A lone phenylalanine sits among the aliphatic side chains of a strand-built site, with charged residues around the rim. The target is the septum formation inhibitor MinC C-terminal domain-containing protein from an unclassified Nitratiruptor, possibly just one domain of it.

Target sequence: MQINQYNVSVMEIEIKNEEEFLQFIKPKIPLLKDYLLHLKGDVTRKIENFLDMNRVQYVKNLDLHRLKRVKKQELPIGVDVCDRVVRSGEEIVTRNTVLCLKRVNDGALIKTSGNFIALDSMDGTAECSGNFMLFKKGPKSKIIFHNHVLDNFIDGHLYKVSLDEEGIVIEKIKE

The starting binder has 65 residues and two helices: DDDDDDDDDDDDDDDDRFRKRKARSKILAESVRQALRMFDNGEISLEEFVKNLRDLRKEWEKANQ

Structure prediction before any mutation:
């Protein structure tokens, strides 16, 4: 399977009147061949036949709000890398995914609305409201996921905590 | 006109190390975002994701020694 990714120019037109649309479009056909038309509203068979006969590419009544909001509110999910021990009394508050490369000590607080990843021992408090937490459980850790305090962990083991349709899922990862 | 600013042998070396470390941390963050995307899309399993993260940490640690 080959995947190609590229941008397409889209012209979005809301159709309120069939004849008004056709009169608007007819003189513009040569220019519209460079676009994908997104037709909204009452797209009649006559409109479709006209566009097909002129080989104009179009789609109908797509919900692009999620795609447009993601692009307009383009806040890429960032990753904050903690490359040192997170010490007692330290507080990290961020919207980004936090990746801890070193241990997180008892008395440290990490609060994120992104994901939380701690690959060394996690003895501090981690409060995550992202999609998942991935951490190696220390004996003193406090785990808070989407405002739920969790305590069903065996020390020294790596866990993934996530949400599914039935609630919070805790998975112990085999080593 | 700035004689005190020409302490170039120490400042240049420290600046280069800081810039290189910051660049490596940015590359690590981008690699983790890519691994996250692959995991979210089902292209790799959870076990493969964890291995990828551990490999990225080992490579980062080796580069920063």
């Amino acid at each position: 399977m080959q995947i190609n990714q590229y941008n397409v120019s889209v012209m979005e037109i809301e159709i309120k009147n069939e004849e008004e649309f056709l009169q608007f479009i007819k003189p513009k056909i040569p220019l519209l061949k460079d676009y994908l038309l997104h037709l909204k509203g009452d797209v009649t068979r006559k409109i479709e036949n006209f566009l097909d006969m002129n080989r104009v590419q179009y789609v109908k009544n797509l919900d692009l709000h999620r795609l447009k909001r993601v692009k307009k509110q383009e806040l890429p999910i960032g990753v904050d890398v903690c490359d040192r021990v997170v010490r007692s009394g330290e507080e990290i508050v961020t919207r980004n995914t936090v990746l801890c490369l070193k241990r997180v000590n008892d008395g440290a607080l990490i609060k994120t609305s992104g994901n939380f990843i701690a690959l060394d021992s996690m003895d501090g408090t981690a409060e995550c409201s992202g999609n998942f937490m991935l951490f190696k459980k220390g004996p003193k850790s406090k785990i808070i996921f989407h405002n739920h305090v969790l305590d069903n962990f065996i020390d020294g083991h790596l866990y993934k905590v996530s949400l599914d349709e039935e609630g919070i899922v805790i998975e112990k990862i085999k080593e | 006109d700035d004689d005190d600013d020409d302490d170039d042998d120490d400042d240049d070396d420290d600046d280069d190390r800081f810039r290189k470390r910051k660049a490596r941390s940015k590359i690590l963050a981008e690699s983790v975002r890519q691994a996250l995307r692959m995991f979210d899309n089902g292209e790799i399993s959870l076990e493969e994701f964890v291995k990828n993260l551990r490999d990225l940490r080992k490579e980062w640690e080796k580069a920063n020694q």

All structures and binding outcomes here are predicted, not measured. Every mutation is in the binder, and each variant is compared with the template, the best design so far.

## Variant 1

Problem: In helix 1, R33 packs on target I77 and V79. In helix 2, R57 touches target L101 and L119 and hydrogen-bonds to the L101 backbone. Which way does R33->Q/R57->H move binding?

Solution: Upward: predicted binding improves, and this becomes the template. H57 keeps the arginine's contacts, Q33 keeps only V79, and binder K22 gains a salt bridge to target D83. Neither site seems to need arginine, though the credit cannot be divided.

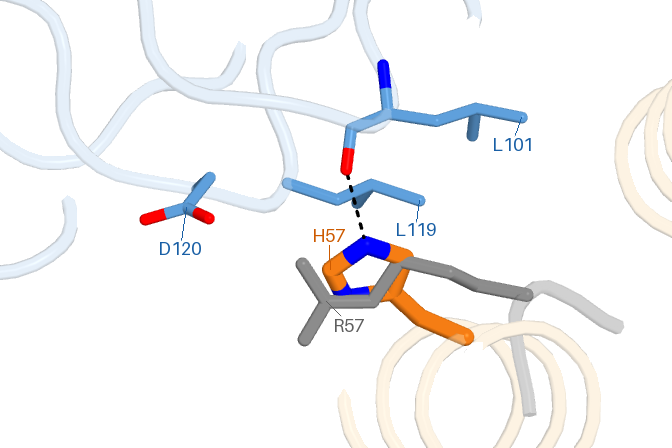
R57->H beside target L101, L119 and D120, with the old side chain gray, the new one orange and target residues blue. Only one of the repeated predictions is pictured each time, with dashes for its possible hydrogen bonds; the text counts only contacts that most of the models share.

## Variant 2

Problem: Binder K22 pairs with target D83, and L36 packs on target F132. Does K22->A/L36->P make a better or a worse binder?

Solution: A far worse one, by prediction, with no reliable pose. Proline probably disrupts helix 1, and alanine cannot form the salt bridge.

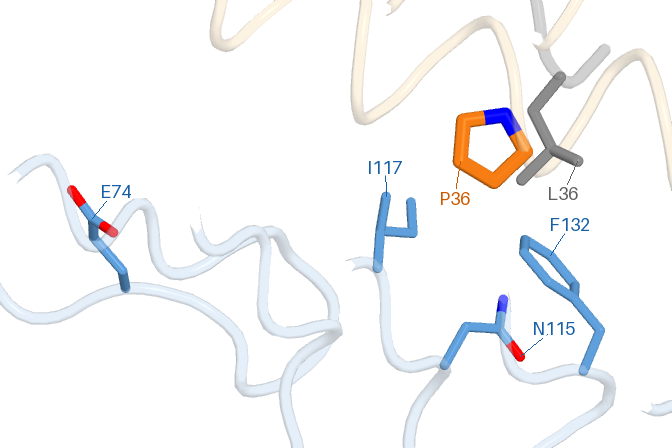
L36->P near target N115, I117 and F132.

## Variant 3

Problem: Loop residue G42 has no steady target contact, while W60 lies against target D83, L101 and K102. With G42->S/W60->Y, would binding stay the same?

Solution: Yes, the prediction is about level, and the template stays. Y60 keeps L101 and hydrogen-bonds to D83, while binder K22 loses its salt bridge. A smaller aromatic ring appears sufficient.

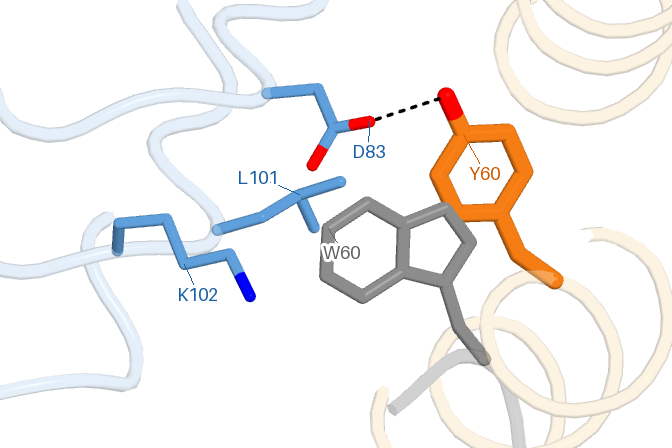
W60->Y beside target D83, L101 and K102.

## Variant 4

Problem: In helix 2, F49 grazes target L134, and R54 forms a salt bridge with target E175. What affinity change is expected for F49->H/R54->V?

Solution: A large predicted decrease, with no dependable pose. Polar histidine may suit the hydrophobic face poorly, and valine gives up the charge pair.

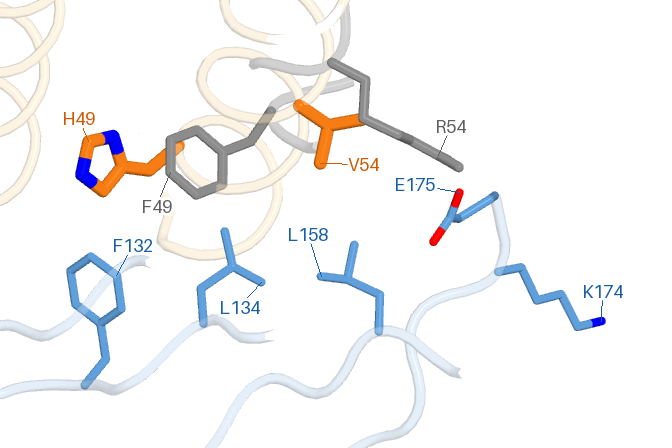
F49->H/R54->V near target F132, L134, L158 and E175.

## Variant 5

Problem: D3 and D8 make no steady target contact. H57 holds target L101 and L119, and W60 touches target D83, L101 and K102. In which direction does D3->E/D8->K/H57->K/W60->F take binding?

Solution: Predicted binding improves, and all four mutations are carried forward. K57 retains the backbone hydrogen bond, and F60 still covers D83 and L101. The pose shifts, bringing binder L28 and V32 onto target V81 and V79. Better seating of helix 1 may explain the gain.

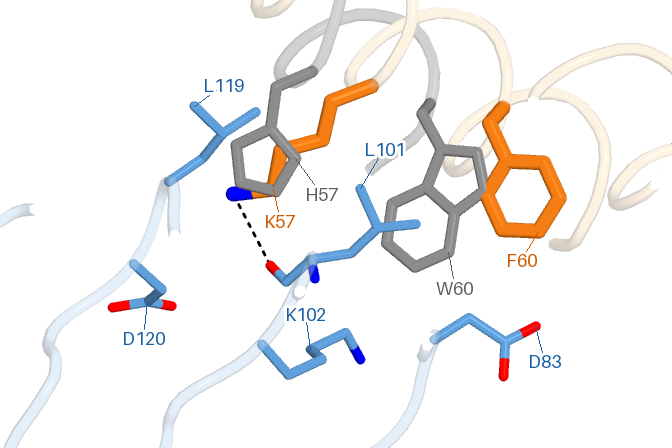
H57->K/W60->F among target D83, L101, K102 and L119.

## Variant 6

Problem: Binder R21 pairs with target D83, and F39 rests on target F132 and K160. Is R21->L/F39->I a better or a worse binder?

Solution: Much worse in the model. The pose moves, L21 has no steady partner, and I39 only brushes K160. Losing the charge, the ring or both probably loosens helix 1.

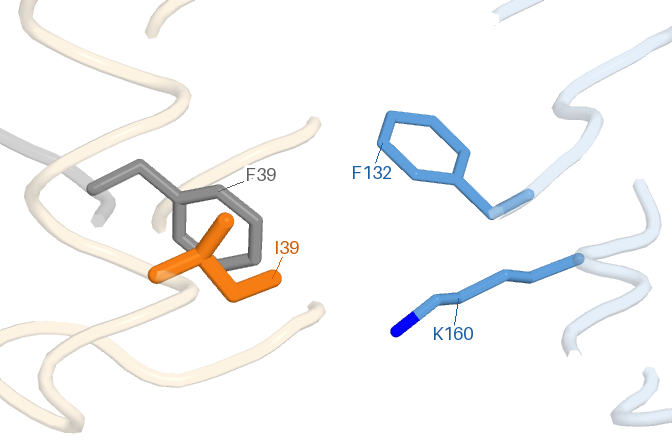
F39->I beside target F132 and K160.

## Variant 7

Problem: D1, in the acidic tail, has no steady target contact. If D1->S is the only difference, does binding remain the same?

Solution: Yes, predicted binding holds, and the template is unchanged. Serine finds no partner either.

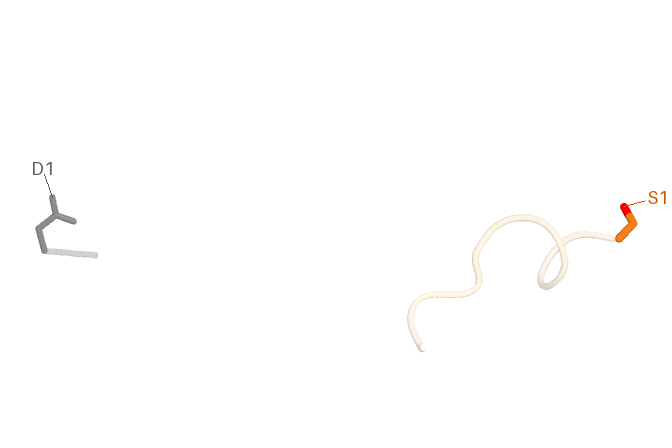
D1->S, with the old binder laid onto the new pose and no target residue close enough to draw.

## Variant 8

Problem: Q33 hydrogen-bonds to the target's I77 backbone, and L36 packs on target T97 and F132. N41 has no steady contact, while L46 touches target K160 and I173. What affinity change should Q33->I/L36->F/N41->Y/L46->E bring?

Solution: A steep computed decrease, and no trustworthy pose. Phenylalanine may crowd position 36, and glutamate puts charge on a packing surface, but neither is tested alone.

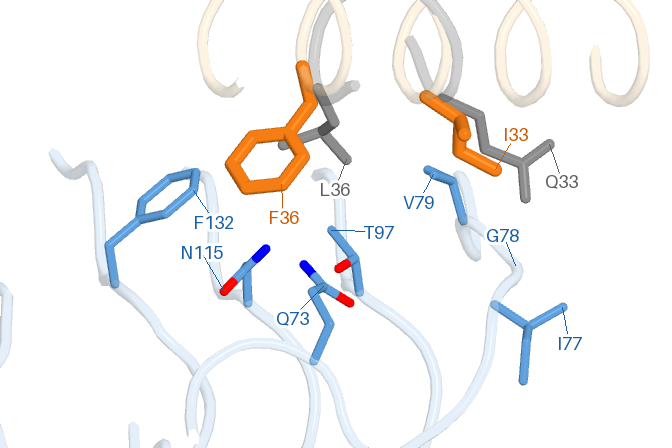
Q33->I/L36->F laid onto the earlier design's pose, near target I77, V79, T97 and F132.

## Variant 9

Problem: S25, in helix 1, only just reaches target V81. Which way does binding go with S25->R?

Solution: Up, by prediction, giving a new template. R25 packs on target V81 and D83 and forms a salt bridge with D83. Arginine's long chain and charged tip plausibly suit this hydrophobic edge beside an acid, even though binder R21 now lies near the like-charged target R84.

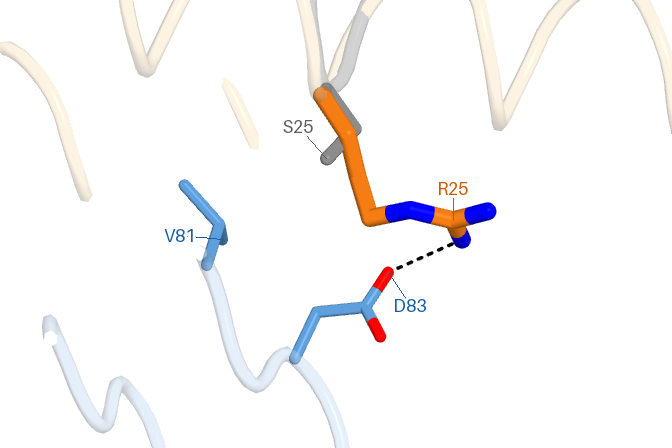
S25->R beside target V81 and D83.

## Variant 10

Problem: R37 touches target L75, F49 target F132, V50 target L134 and L158, and F60 target D83 and L101. Does R37->G/F49->H/V50->I/F60->M give a better or a worse binder?

Solution: A far worse predicted binder, without a credible pose. F49->H also appears in variant 4, which makes it a suspect, though glycine may weaken helix 1 and methionine removes a ring.

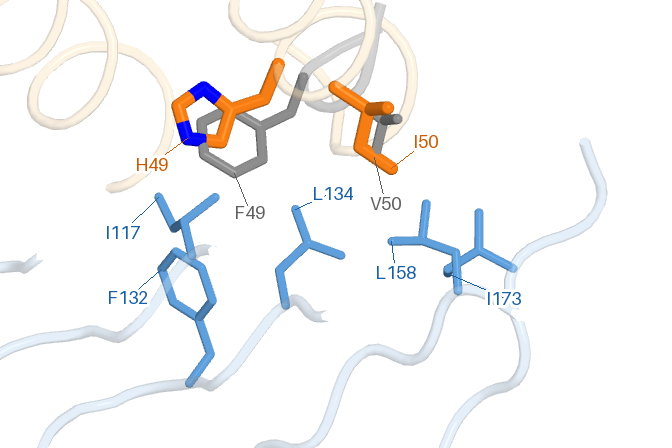
F49->H/V50->I near target I117, F132, L134, L158 and I173.

## Variant 11

Problem: Binder V32 packs on target V79, and V50 on target L134 and L158. Would V32->T/V50->I leave binding the same?

Solution: No, it is predicted to increase, and both mutations enter the template. T32 adds target L99, I50 reaches target I173, and binder F49 gains target I117. Snugger packing is the likely reason, so V50->I alone is unlikely to explain variant 10.

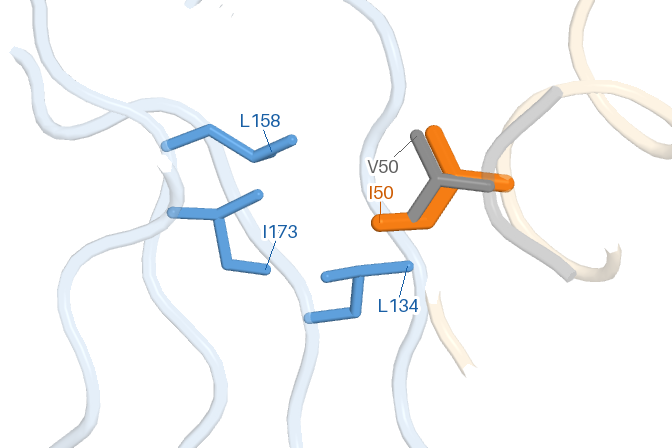
V50->I against target L134, L158 and I173.

## Variant 12

Problem: Q33 now hydrogen-bonds to the target's P76 backbone and packs on target V79. What is the expected affinity change for Q33->G?

Solution: None to speak of in the prediction, so Q33 stays. Glycine scarcely meets V79, and binder L36 and R37 lose target L75. These edge contacts appear dispensable.

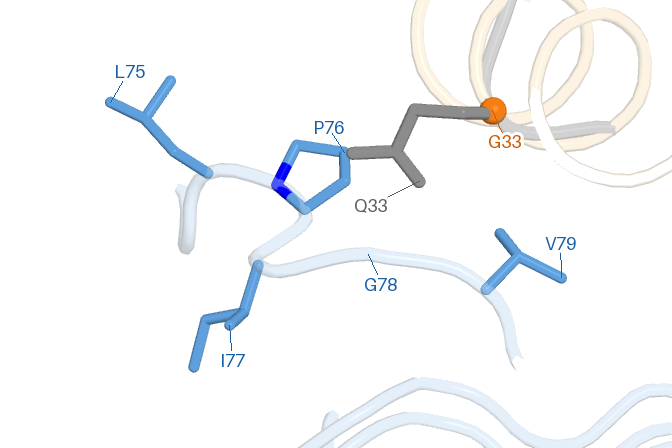
Q33->G near target L75, P76, I77 and V79.

## Variant 13

Problem: K26 has no steady target contact, and R37 leans on target L75. Does K26->A/R37->T move binding up or down?

Solution: Predicted binding shows no real shift, and the template stands. Neither new residue holds the target, and binder Q33 and L36 lose edge contacts. Again, target L75 seems to contribute little.

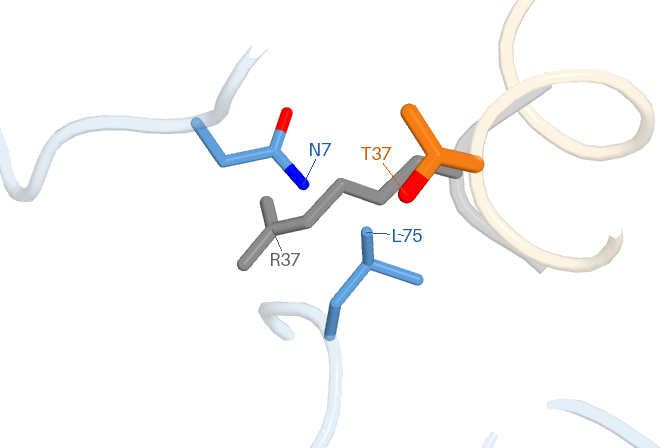
R37->T near target N7 and L75.

## Variant 14

Problem: R25 packs on target V81 and pairs with target D83, while L36 contacts target L75, T97 and F132. Is the binder better or worse with R25->M/L36->H?

Solution: Far worse, as modelled. M25 keeps only V81, and H36 only F132. The lost salt bridge and a polar ring on a hydrophobic patch probably both cost something.

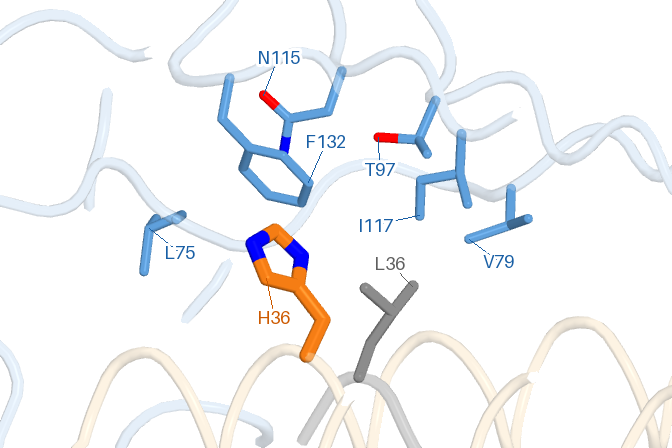
L36->H near target L75, T97 and F132.

## Variant 15

Problem: T32 touches target V79 and L99, R37 target L75, L46 target K160 and I173, and F60 target D83 and L101. Would binding stay the same with T32->Y/R37->W/L46->E/F60->W?

Solution: No, predicted binding decreases, and the template stays. Y32 gains contacts, including a hydrogen bond to target N115, but binder L28 loses target L99 and L101. E46 pairs with K160, yet leaves I173 and approaches the acidic target E171. The new contacts apparently fail to repay the lost packing.

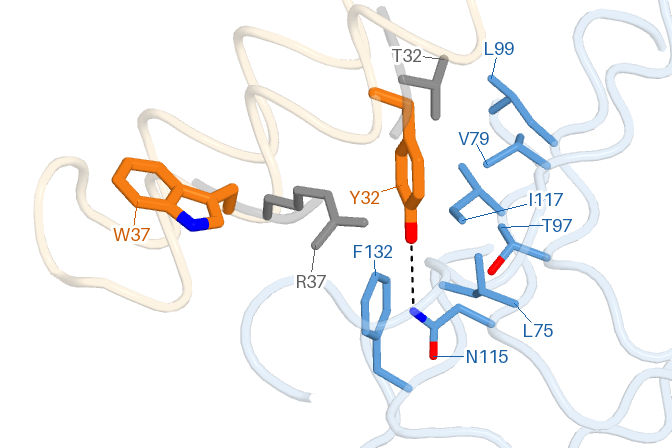
T32->Y/R37->W near target L75, V79, L99, N115 and F132.

## Variant 16

Problem: R21 pairs with target D83, and R54 with target E175. F49 packs on target I117 and F132, and L53 on target I117 and L119. What affinity change is expected from R21->K/F49->Y/L53->W/R54->A?

Solution: A large decrease is predicted. K21 and A54 have no steady partners, Y49 moves to target L134, and W53 reaches target L101 and D120 and bonds to the C100 backbone. Binder R25 and L28 lose target V81, suggesting that the bulkier side chains unseat helix 1.

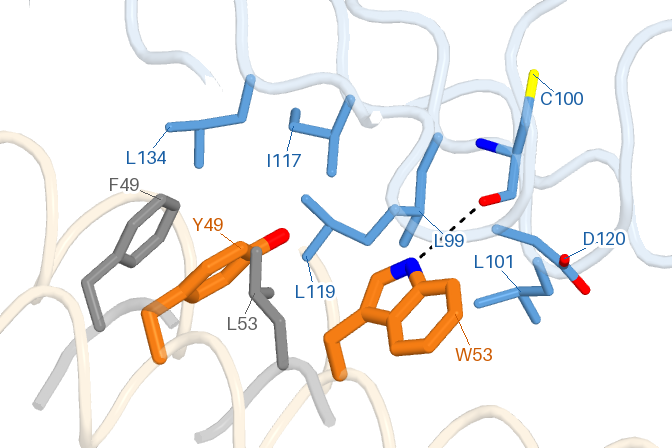
F49->Y/L53->W among target C100, L101, I117, L119 and L134.

## What the target wants

The best design is variant 11, predicted to bind far better than the start and with a confidently modelled interface: DDEDDDDKDDDDDDDDRFRKRKARRKILAESTQQALRMFDNGEISLEEFIKNLRDLKKEFEKANQ

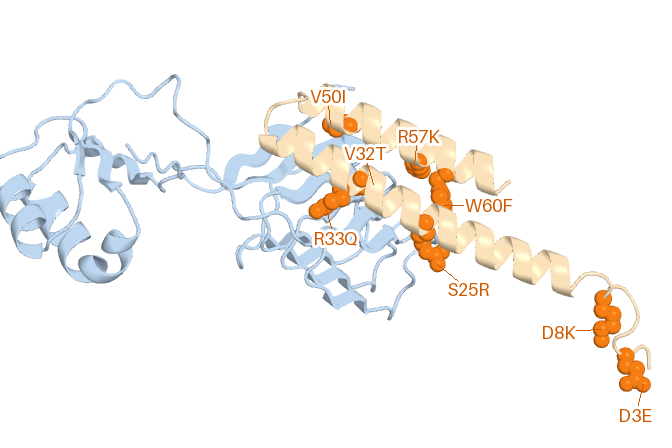
The final complex, with the target pale blue, the binder pale orange and side chains that differ from the start as orange spheres.

The predictions favor a close-fitting hydrophobic face. Binder L28, A29 and T32 cover target V79, V81, L99 and L101. Binder L36, F39 and F49 surround target F132, while L46, I50 and L53 cover target I117, L119, L134, L158 and I173.

At the rim, they favor arginines at binder positions 21 and 25 facing target D83, with R25 the only gain traced to a single mutation. They also favor keeping binder R54 opposite target E175, a hydrogen-bond donor at 57 for the target's L101 backbone, and an aromatic ring at 60. Binder positions 1, 26, 33, 37 and 42 tolerate at least some changes.

The predictions disfavor proline in helix 1, polar or bulkier replacements for binder L36 and F49, an acid at 46, large rings at 32 and 53, and loss of the rim arginines. Each of these warnings comes from combined mutations, so individual blame remains an inference.